The target is the putative superoxide reductase of Methanocaldococcus jannaschii. Its site spans several strands, neighbouring loops and a little helix, mixing charged side chains with exposed hydrophobic ones. The binder is an antibody Fv, and numbering is sequential along each chain.

Target sequence: MTHYCGINRMKEGTDFEKKHTPFIECKDRVKANDYFEVKISTGIPHPMEDNHFIHWIELYMGDLYLARVDFTQFMKPEVKLMVKAPSKEHEKFILRALMRCNLHGVWEYEKEILLE

Starting design: VH: EVQLVQSGAEVKKPGSSVKVSCKASGGFSPFDAISWVRQAPGQGLEWMGGIVLVLDTVNYAQKFQGRVTITADESTSTAYMELSSLRSEDTAVYYCARRNINPGSKKYSWGQGTLVTVSS VL: NFMLTQPHSVSESPGKTVTISCTRSSGNIGDLDVYWYQQRPGSAPTTVIYRFTERMSGVPDRFSGSIDSSSNSASLTISGLKTEDEADYYCQSKEGPKDIGVFGGGTKLTVL

Computed backbone of the complex, before any changes:
Amino acid sequence: MTHYCGINRMKEGTDFEKKHTPFIECKDRVKANDYFEVKISTGIPHPMEDNHFIHWIELYMGDLYLARVDFTQFMKPEVKLMVKAPSKEHEKFILRALMRCNLHGVWEYEKEILLE
Amino acid sequence: EVQLVQSGAEVKKPGSSVKVSCKASGGFSPFDAISWVRQAPGQGLEWMGGIVLVLDTVNYAQKFQGRVTITADESTSTAYMELSSLRSEDTAVYYCARRNINPGSKKYSWGQGTLVTVSS
Amino acid sequence: NFMLTQPHSVSESPGKTVTISCTRSSGNIGDLDVYWYQQRPGSAPTTVIYRFTERMSGVPDRFSGSIDSSSNSASLTISGLKTEDEADYYCQSKEGPKDIGVFGGGTKLTVL
């Protein structure tokens, strides 16, 4: 197989994995129902070349789809999104980022965020 | 139990360099962040810098910029801190500390400390 | 870049309650994880609180962490003080979501 099956996650910490991991940057704690900024980018730079680049990034709140940004090779694979925190029914929630490389499959990163 | 084990005490002359190692007995996670913190005699804890493994990003406290180099070898699960141009005021116990940046991680541990004495 | 300010020392009698403050000079104290460390004389620090309020395994329930947004501060509260709690206490917070953070100046707790 020349590409990964299913959704991939970092295991060994190799440069290959770091280039493909959609790392999430945001506050560790947010107020329920408020907007907060979520930045998603590769752990280290990934190529953005005619035949090899990050095609898209998707963001989920748990299993809830939030947004998708499609790229061309003329883009930096980095997004900033304003996300509305969920209502205060729980003390925390999970953001999930998915990122697709056209040659190396779909990769995932999760971040747990506290609700105040 | 995961422990951080540091290299032994060192005595150094002014103007020289010291390199302290910090090995994680259970290995590093890619999501580990390793900090270097020192404590001069009778003083508080002073953050020197740290490395976030997933990002290959090293940050240094402004005070140490240009004198400190922090590296990690993920294959041996060992982090290093090198401090150059040593002075007598660099006499301190040097600690490494680890946290994991993943949600819900309870991994925050300290090395035992490495005494570095700078004297003529 | 920011500072965390702690009182230099606090003291209280056994069985009483003490609160150690940690005030952040810029940015919101409640936005990024706060940690508390205990250091007994001659020993390496140990982590007592992580993630604002969470106790490390083996830390007694009488240790608690809290956040006060109005004063832009975190607090470590130790109830039912014991002589073994006499130590230096440090808070730490992060400069950014991925960054490793800054320490407070430390607080010497004396149990009289």

All structures and binding effects here come from computation rather than experiment. Each mutant is built on and compared with the current lead, initially the starting design.

## Light-chain D33H and K98L

Q: What do light-chain D33H and K98L do together?

A: The pair is predicted to be very harmful. Beforehand, D33 in CDR-L1 lies against target D28 and hydrogen-bonds to it through its backbone, while K98 in CDR-L3 rests on target E25. The mutant cannot be placed reliably on the target, so contacts cannot explain the loss or assign it to either mutation.

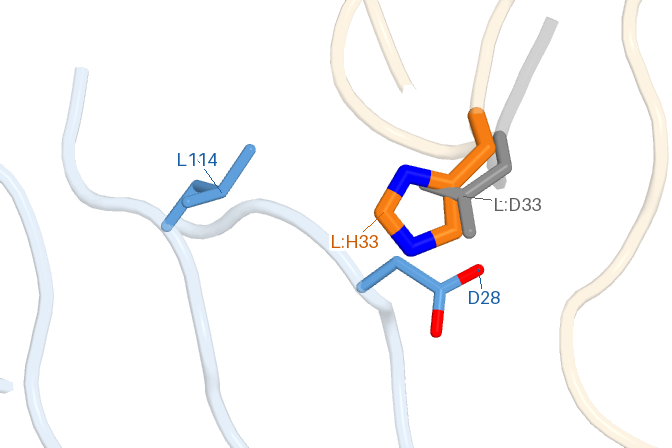
Light-chain D33H near target D28 and L114, with the old side chain gray, the new one orange and target residues blue. In every panel, a dashed line is a polar contact in that particular model; the text follows the consensus of the predictions, so the two can differ.

## Heavy-chain D56M and light-chain R51K

Q: How does heavy-chain D56M fare alongside light-chain R51K?

A: Computed binding goes down sharply. In CDR-H2, methionine touches target K18 but gives up aspartate's salt bridge to it and its contact with target I44. In CDR-L2, lysine keeps the salt bridge to target E112 but loses arginine's hydrogen bond to that residue's backbone and its contact with target L114. Either set of losses could be responsible.

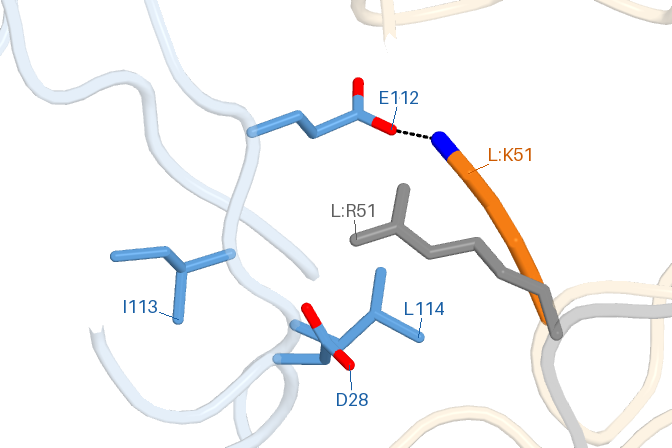
Light-chain R51K with target D28, E112, I113 and L114.

## Heavy-chain L55T

Q: What follows from heavy-chain L55T in CDR-H2?

A: The mutant is expected to be a stronger binder and becomes the current lead. Threonine meets target F23 and G43 just as leucine does, so the contacts leave the gain unexplained. A shorter, beta-branched side chain may fit this surface more comfortably.

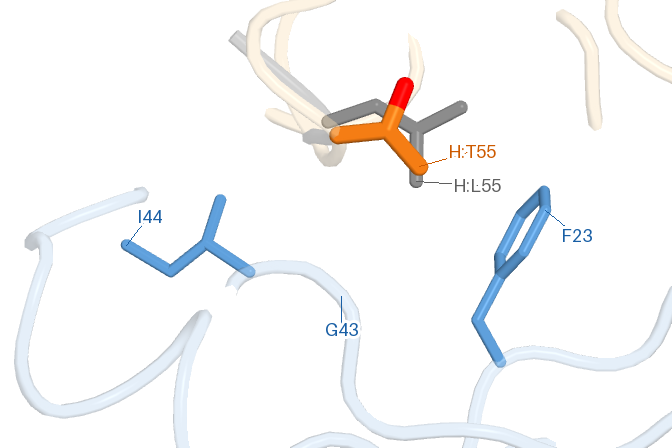
Heavy-chain L55T with target F23, G43 and I44.

## Light-chain K98N

Q: What is the effect of light-chain K98N?

A: It is predicted to be harmless, with no gain, and is not kept. Both lysine and asparagine only graze target E25, suggesting that this CDR-L3 charge contributes little. Elsewhere, heavy-chain N102 gains a hydrogen bond to the backbone of target E110.

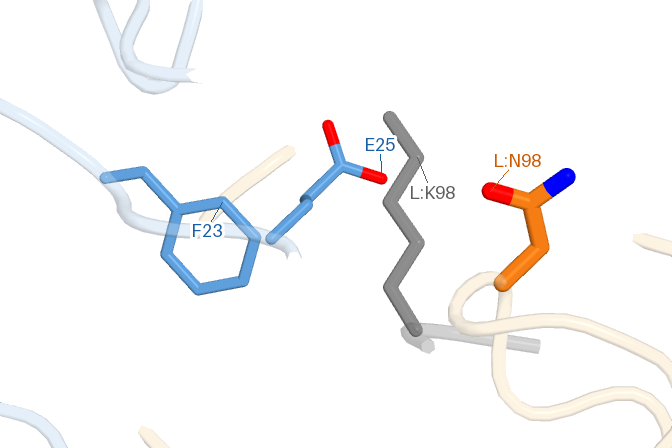
Light-chain K98N with target F23 and E25.

## Heavy-chain L53W and light-chain F52E

Q: What happens with heavy-chain L53W plus light-chain F52E?

A: By the model, this mutant is far less likely to bind. In the current lead, the heavy-chain L53 backbone hydrogen-bonds to target K18, and light-chain F52 lies against target R29 and L114. No dependable arrangement emerges for the mutant. Tryptophan may crowd CDR-H2, or glutamate may replace the CDR-L2 ring poorly, but the effects cannot be separated.

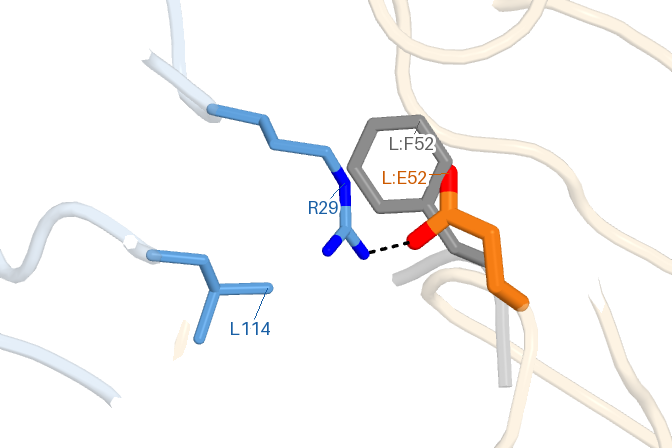
Light-chain F52E with target R29 and L114.

## Heavy-chain F31Y and light-chain L32Y

Q: What comes of two tyrosines, heavy-chain F31Y and light-chain L32Y?

A: Computed binding goes up slightly, and both are carried forward. The CDR-H1 tyrosine preserves phenylalanine's contacts with target M10 and Y109. The CDR-L1 tyrosine settles against target K27, where leucine only brushes target C26, K27 and D28. That closer packing may help, though neither mutation can be credited alone.

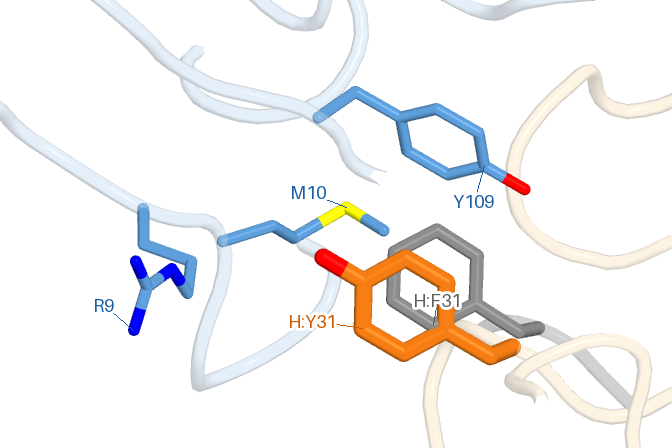
Heavy-chain F31Y with target R9, M10 and Y109.

## Heavy-chain V52L

Q: How does heavy-chain V52L affect the design?

A: Computed binding stays about level, so valine remains. It has no consistent target contact from this CDR-H2 position, whereas the longer leucine reaches target F23. Heavy-chain P30 and P103 also gain contacts, so touching more of the target need not improve the prediction.

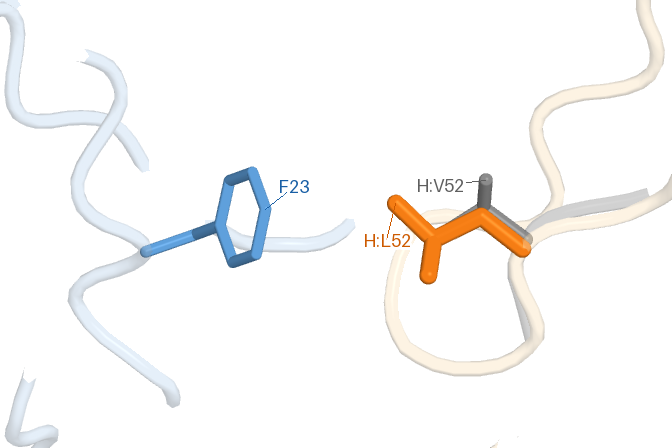
Heavy-chain V52L with target F23.

## Heavy-chain P103N and light-chain D31N

Q: What about heavy-chain P103N with light-chain D31N?

A: The pair is predicted to be neutral, and neither is kept. In CDR-H3, asparagine retains proline's contact with target E112 and adds a hydrogen bond to its backbone. In CDR-L1, asparagine loses the salt bridge to target K27 but keeps the packing there and the backbone pairing with target D28 and R29. The effects may be small, or may cancel.

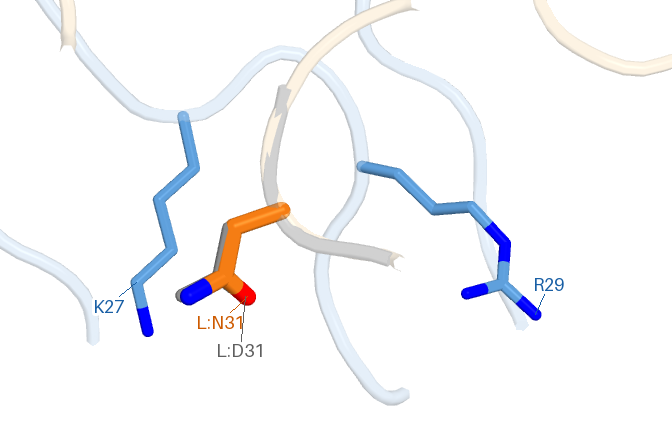
Light-chain D31N with target K27 and R29.

## Heavy-chain N102E

Q: What does heavy-chain N102E do in CDR-H3?

A: It is predicted to be helpful and joins the current lead. Asparagine has no stable partner, while glutamate forms a salt bridge with target R9. Nearby packing shifts too: heavy-chain P30, V54 and P103 gain target E12, T21 and I94 respectively, and heavy-chain I101 leaves target F23. The benefit could therefore come from replacing asparagine and resettling the loops, rather than from the charge itself.

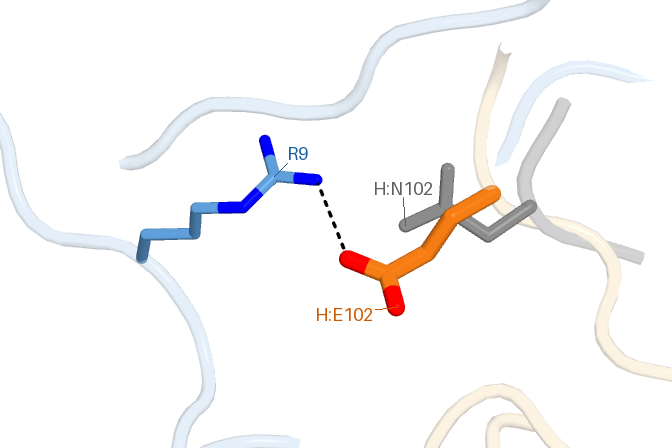
Heavy-chain N102E with target R9.

## Light-chain D33G

Q: How does light-chain D33G turn out?

A: It is expected to be a weaker binder, though with some doubt, and is not kept. Glycine removes a negative charge near target D28 and preserves the backbone hydrogen bond, but no longer packs there. Light-chain R51 also loses its hydrogen bond to the target E112 backbone. Lost packing or a looser loop may outweigh the relief from repulsion.

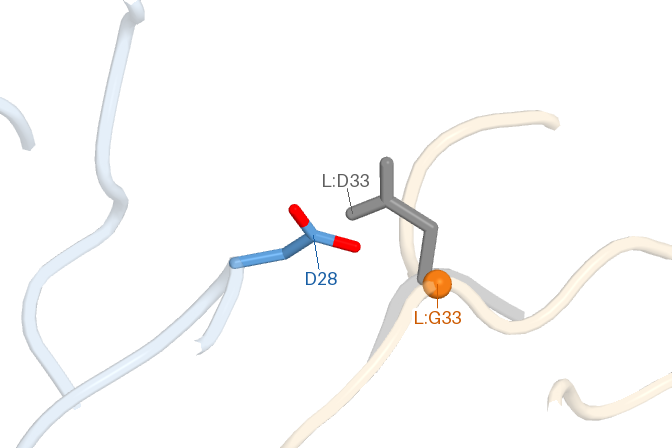
Light-chain D33G with target D28.

## Light-chain Y32K

Q: What results from light-chain Y32K?

A: Computed binding goes down, so tyrosine stays. Lysine gives up the contact with target K27 and only skims target C26 and D28, while light-chain D31 loses its backbone hydrogen bond with target R29. A ring plausibly suits the target lysine's long side chain better than another positive charge does.

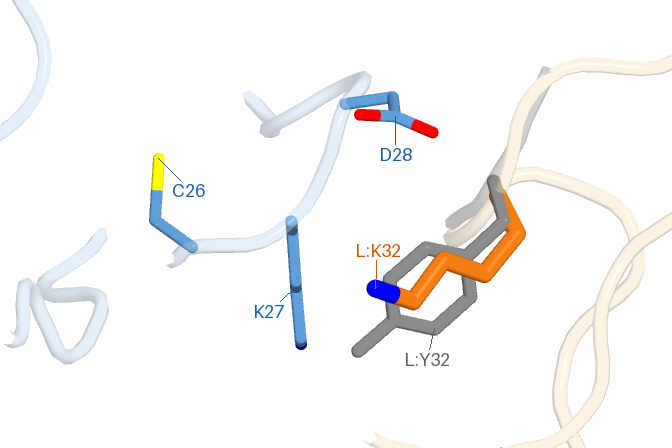
Light-chain Y32K with target C26, K27 and D28.

## Heavy-chain V54I

Q: What happens when heavy-chain V54I adds a carbon to CDR-H2?

A: The mutant is about as likely to bind, by the model, and the current lead stands. Isoleucine keeps valine's contacts with target M10, T21 and F23 and also reaches target Y109. This largely hydrophobic patch seems to accept the extra bulk without rewarding it.

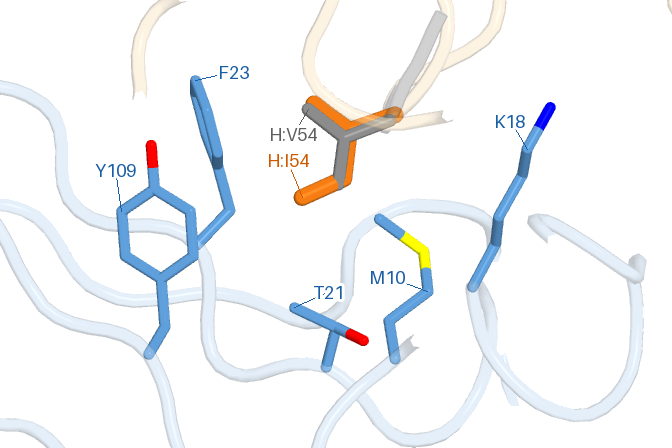
Heavy-chain V54I with target M10, K18, T21, F23 and Y109.

## Heavy-chain T55V

Q: How does heavy-chain T55V compare?

A: Computed binding hardly moves, and threonine is retained. The similarly shaped valine also touches target F23 and G43, although heavy-chain V54 loses target T21. Threonine's predicted advantage over leucine thus probably reflects size and shape more than its hydroxyl.

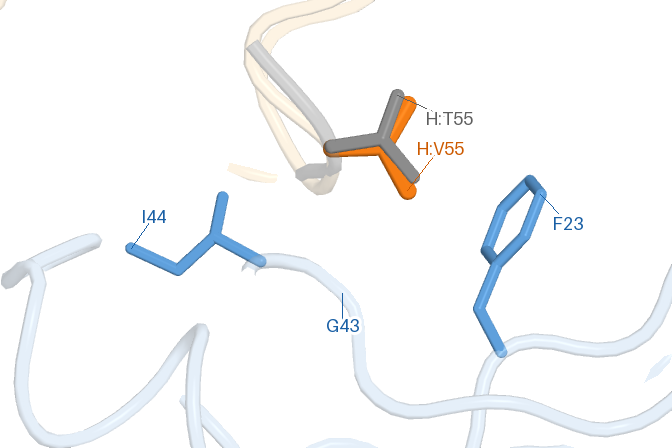
Heavy-chain T55V with target F23, G43 and I44.

## Heavy-chain E102G

Q: What follows when heavy-chain E102G removes the side chain?

A: The mutation is predicted to be harmless but offers no gain, so glutamate stays. Glycine loses the salt bridge to target R9 and merely grazes target Y109, while heavy-chain I101 regains target F23. The bridge appears dispensable, perhaps because CDR-H3 can repack without it.

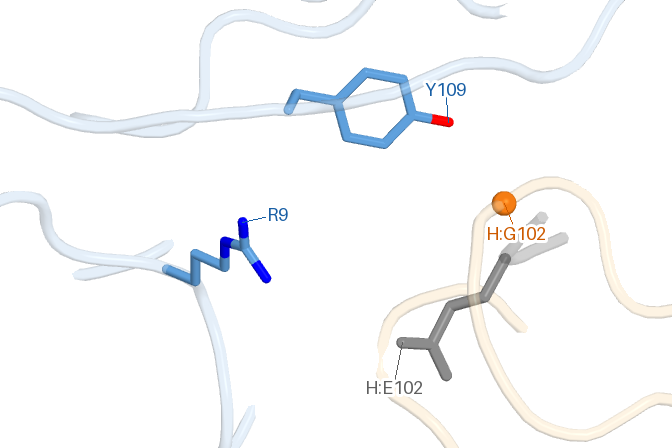
Heavy-chain E102G with target R9 and Y109.

## Heavy-chain Y31L

Q: What does heavy-chain Y31L do in CDR-H1?

A: A weaker binder is expected, and the mutation is dropped. Tyrosine touches target M10 and Y109, but leucine reaches only the methionine. Heavy-chain V54 and P103 lose some packing as well. Since phenylalanine also spans both target residues, an aromatic ring seems to be what matters.

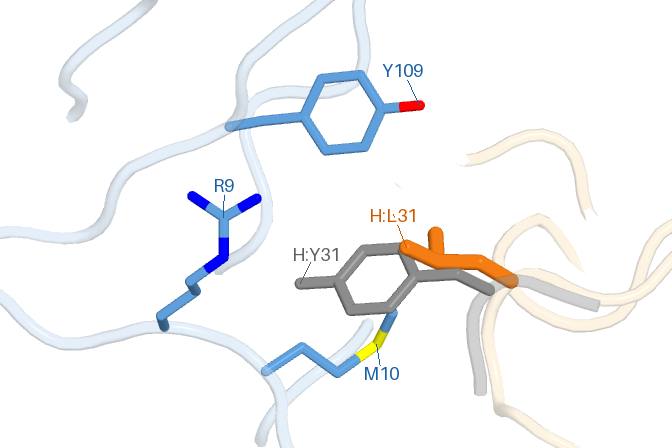
Heavy-chain Y31L with target R9, M10 and Y109.

## Light-chain D33H

Q: How does light-chain D33H fare on its own?

A: Computed binding is essentially unchanged, and aspartate remains. Histidine keeps the backbone hydrogen bond and packing with target D28 without the like charge. Losses elsewhere, including the bonds from light-chain R51 to target E112, may offset that relief. The large drop when it accompanies light-chain K98L may therefore stem from that mutation, the combination or the different background.

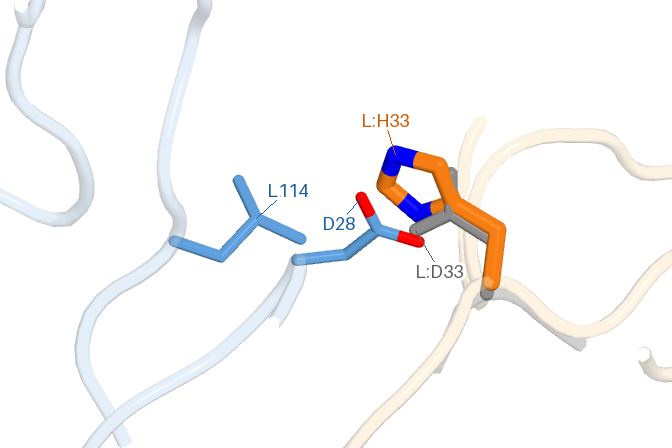
Light-chain D33H with target D28 and L114.

## Light-chain D99N

Q: What is the effect of light-chain D99N?

A: The mutant is expected to bind about equally well and is not kept. Neither residue makes lasting contact with the target from this CDR-L3 position, which probably explains why the charge matters little.

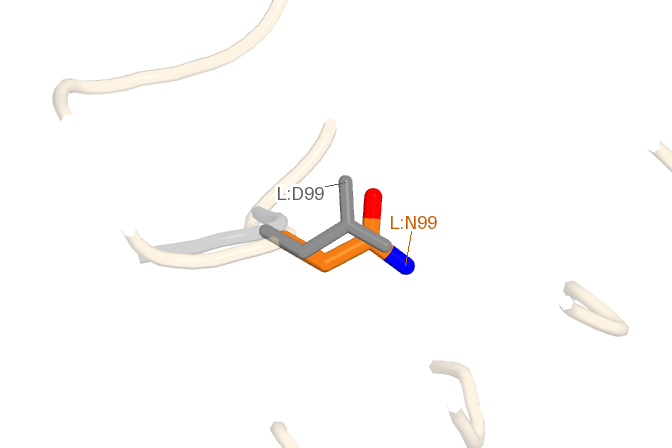
Light-chain D99N, with no target residue close enough to be drawn.

## The overall lead

The best design carries heavy-chain F31Y, L55T and N102E with light-chain L32Y. It is expected to be a far stronger binder than the start, and its interface is modelled with confidence.

Final design: VH: EVQLVQSGAEVKKPGSSVKVSCKASGGFSPYDAISWVRQAPGQGLEWMGGIVLVTDTVNYAQKFQGRVTITADESTSTAYMELSSLRSEDTAVYYCARRNIEPGSKKYSWGQGTLVTVSS VL: NFMLTQPHSVSESPGKTVTISCTRSSGNIGDYDVYWYQQRPGSAPTTVIYRFTERMSGVPDRFSGSIDSSSNSASLTISGLKTEDEADYYCQSKEGPKDIGVFGGGTKLTVL

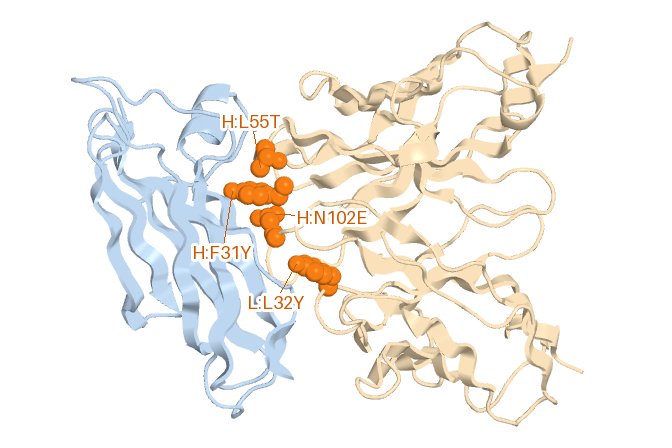
The whole final complex, with the target pale blue, the binder pale orange and side chains that differ from the start as orange spheres.

## What this target wants

On the heavy chain, the predictions favor an aromatic ring at 31 against target M10 and Y109, valine or isoleucine at 54, and a small beta-branched residue at 55 beside target F23 and G43. Heavy-chain 102 does better as glutamate than asparagine, although glycine serves about as well as glutamate.

On the light chain, they favor tyrosine over lysine at 32, against target K27, and probably a side chain at 33 that can rest on target D28, as aspartate and histidine do.

They also favor preserving heavy-chain L53 and D56 near target K18, and light-chain R51 and F52 around target E112, L114 and R29, though that evidence comes only from paired mutations. The changes to avoid are those pairs, light-chain D33H combined with K98L, leucine at heavy-chain 31, lysine at light-chain 32 and probably glycine at light-chain 33. Slightly more hydrophobic bulk near target F23 brings no predicted gain.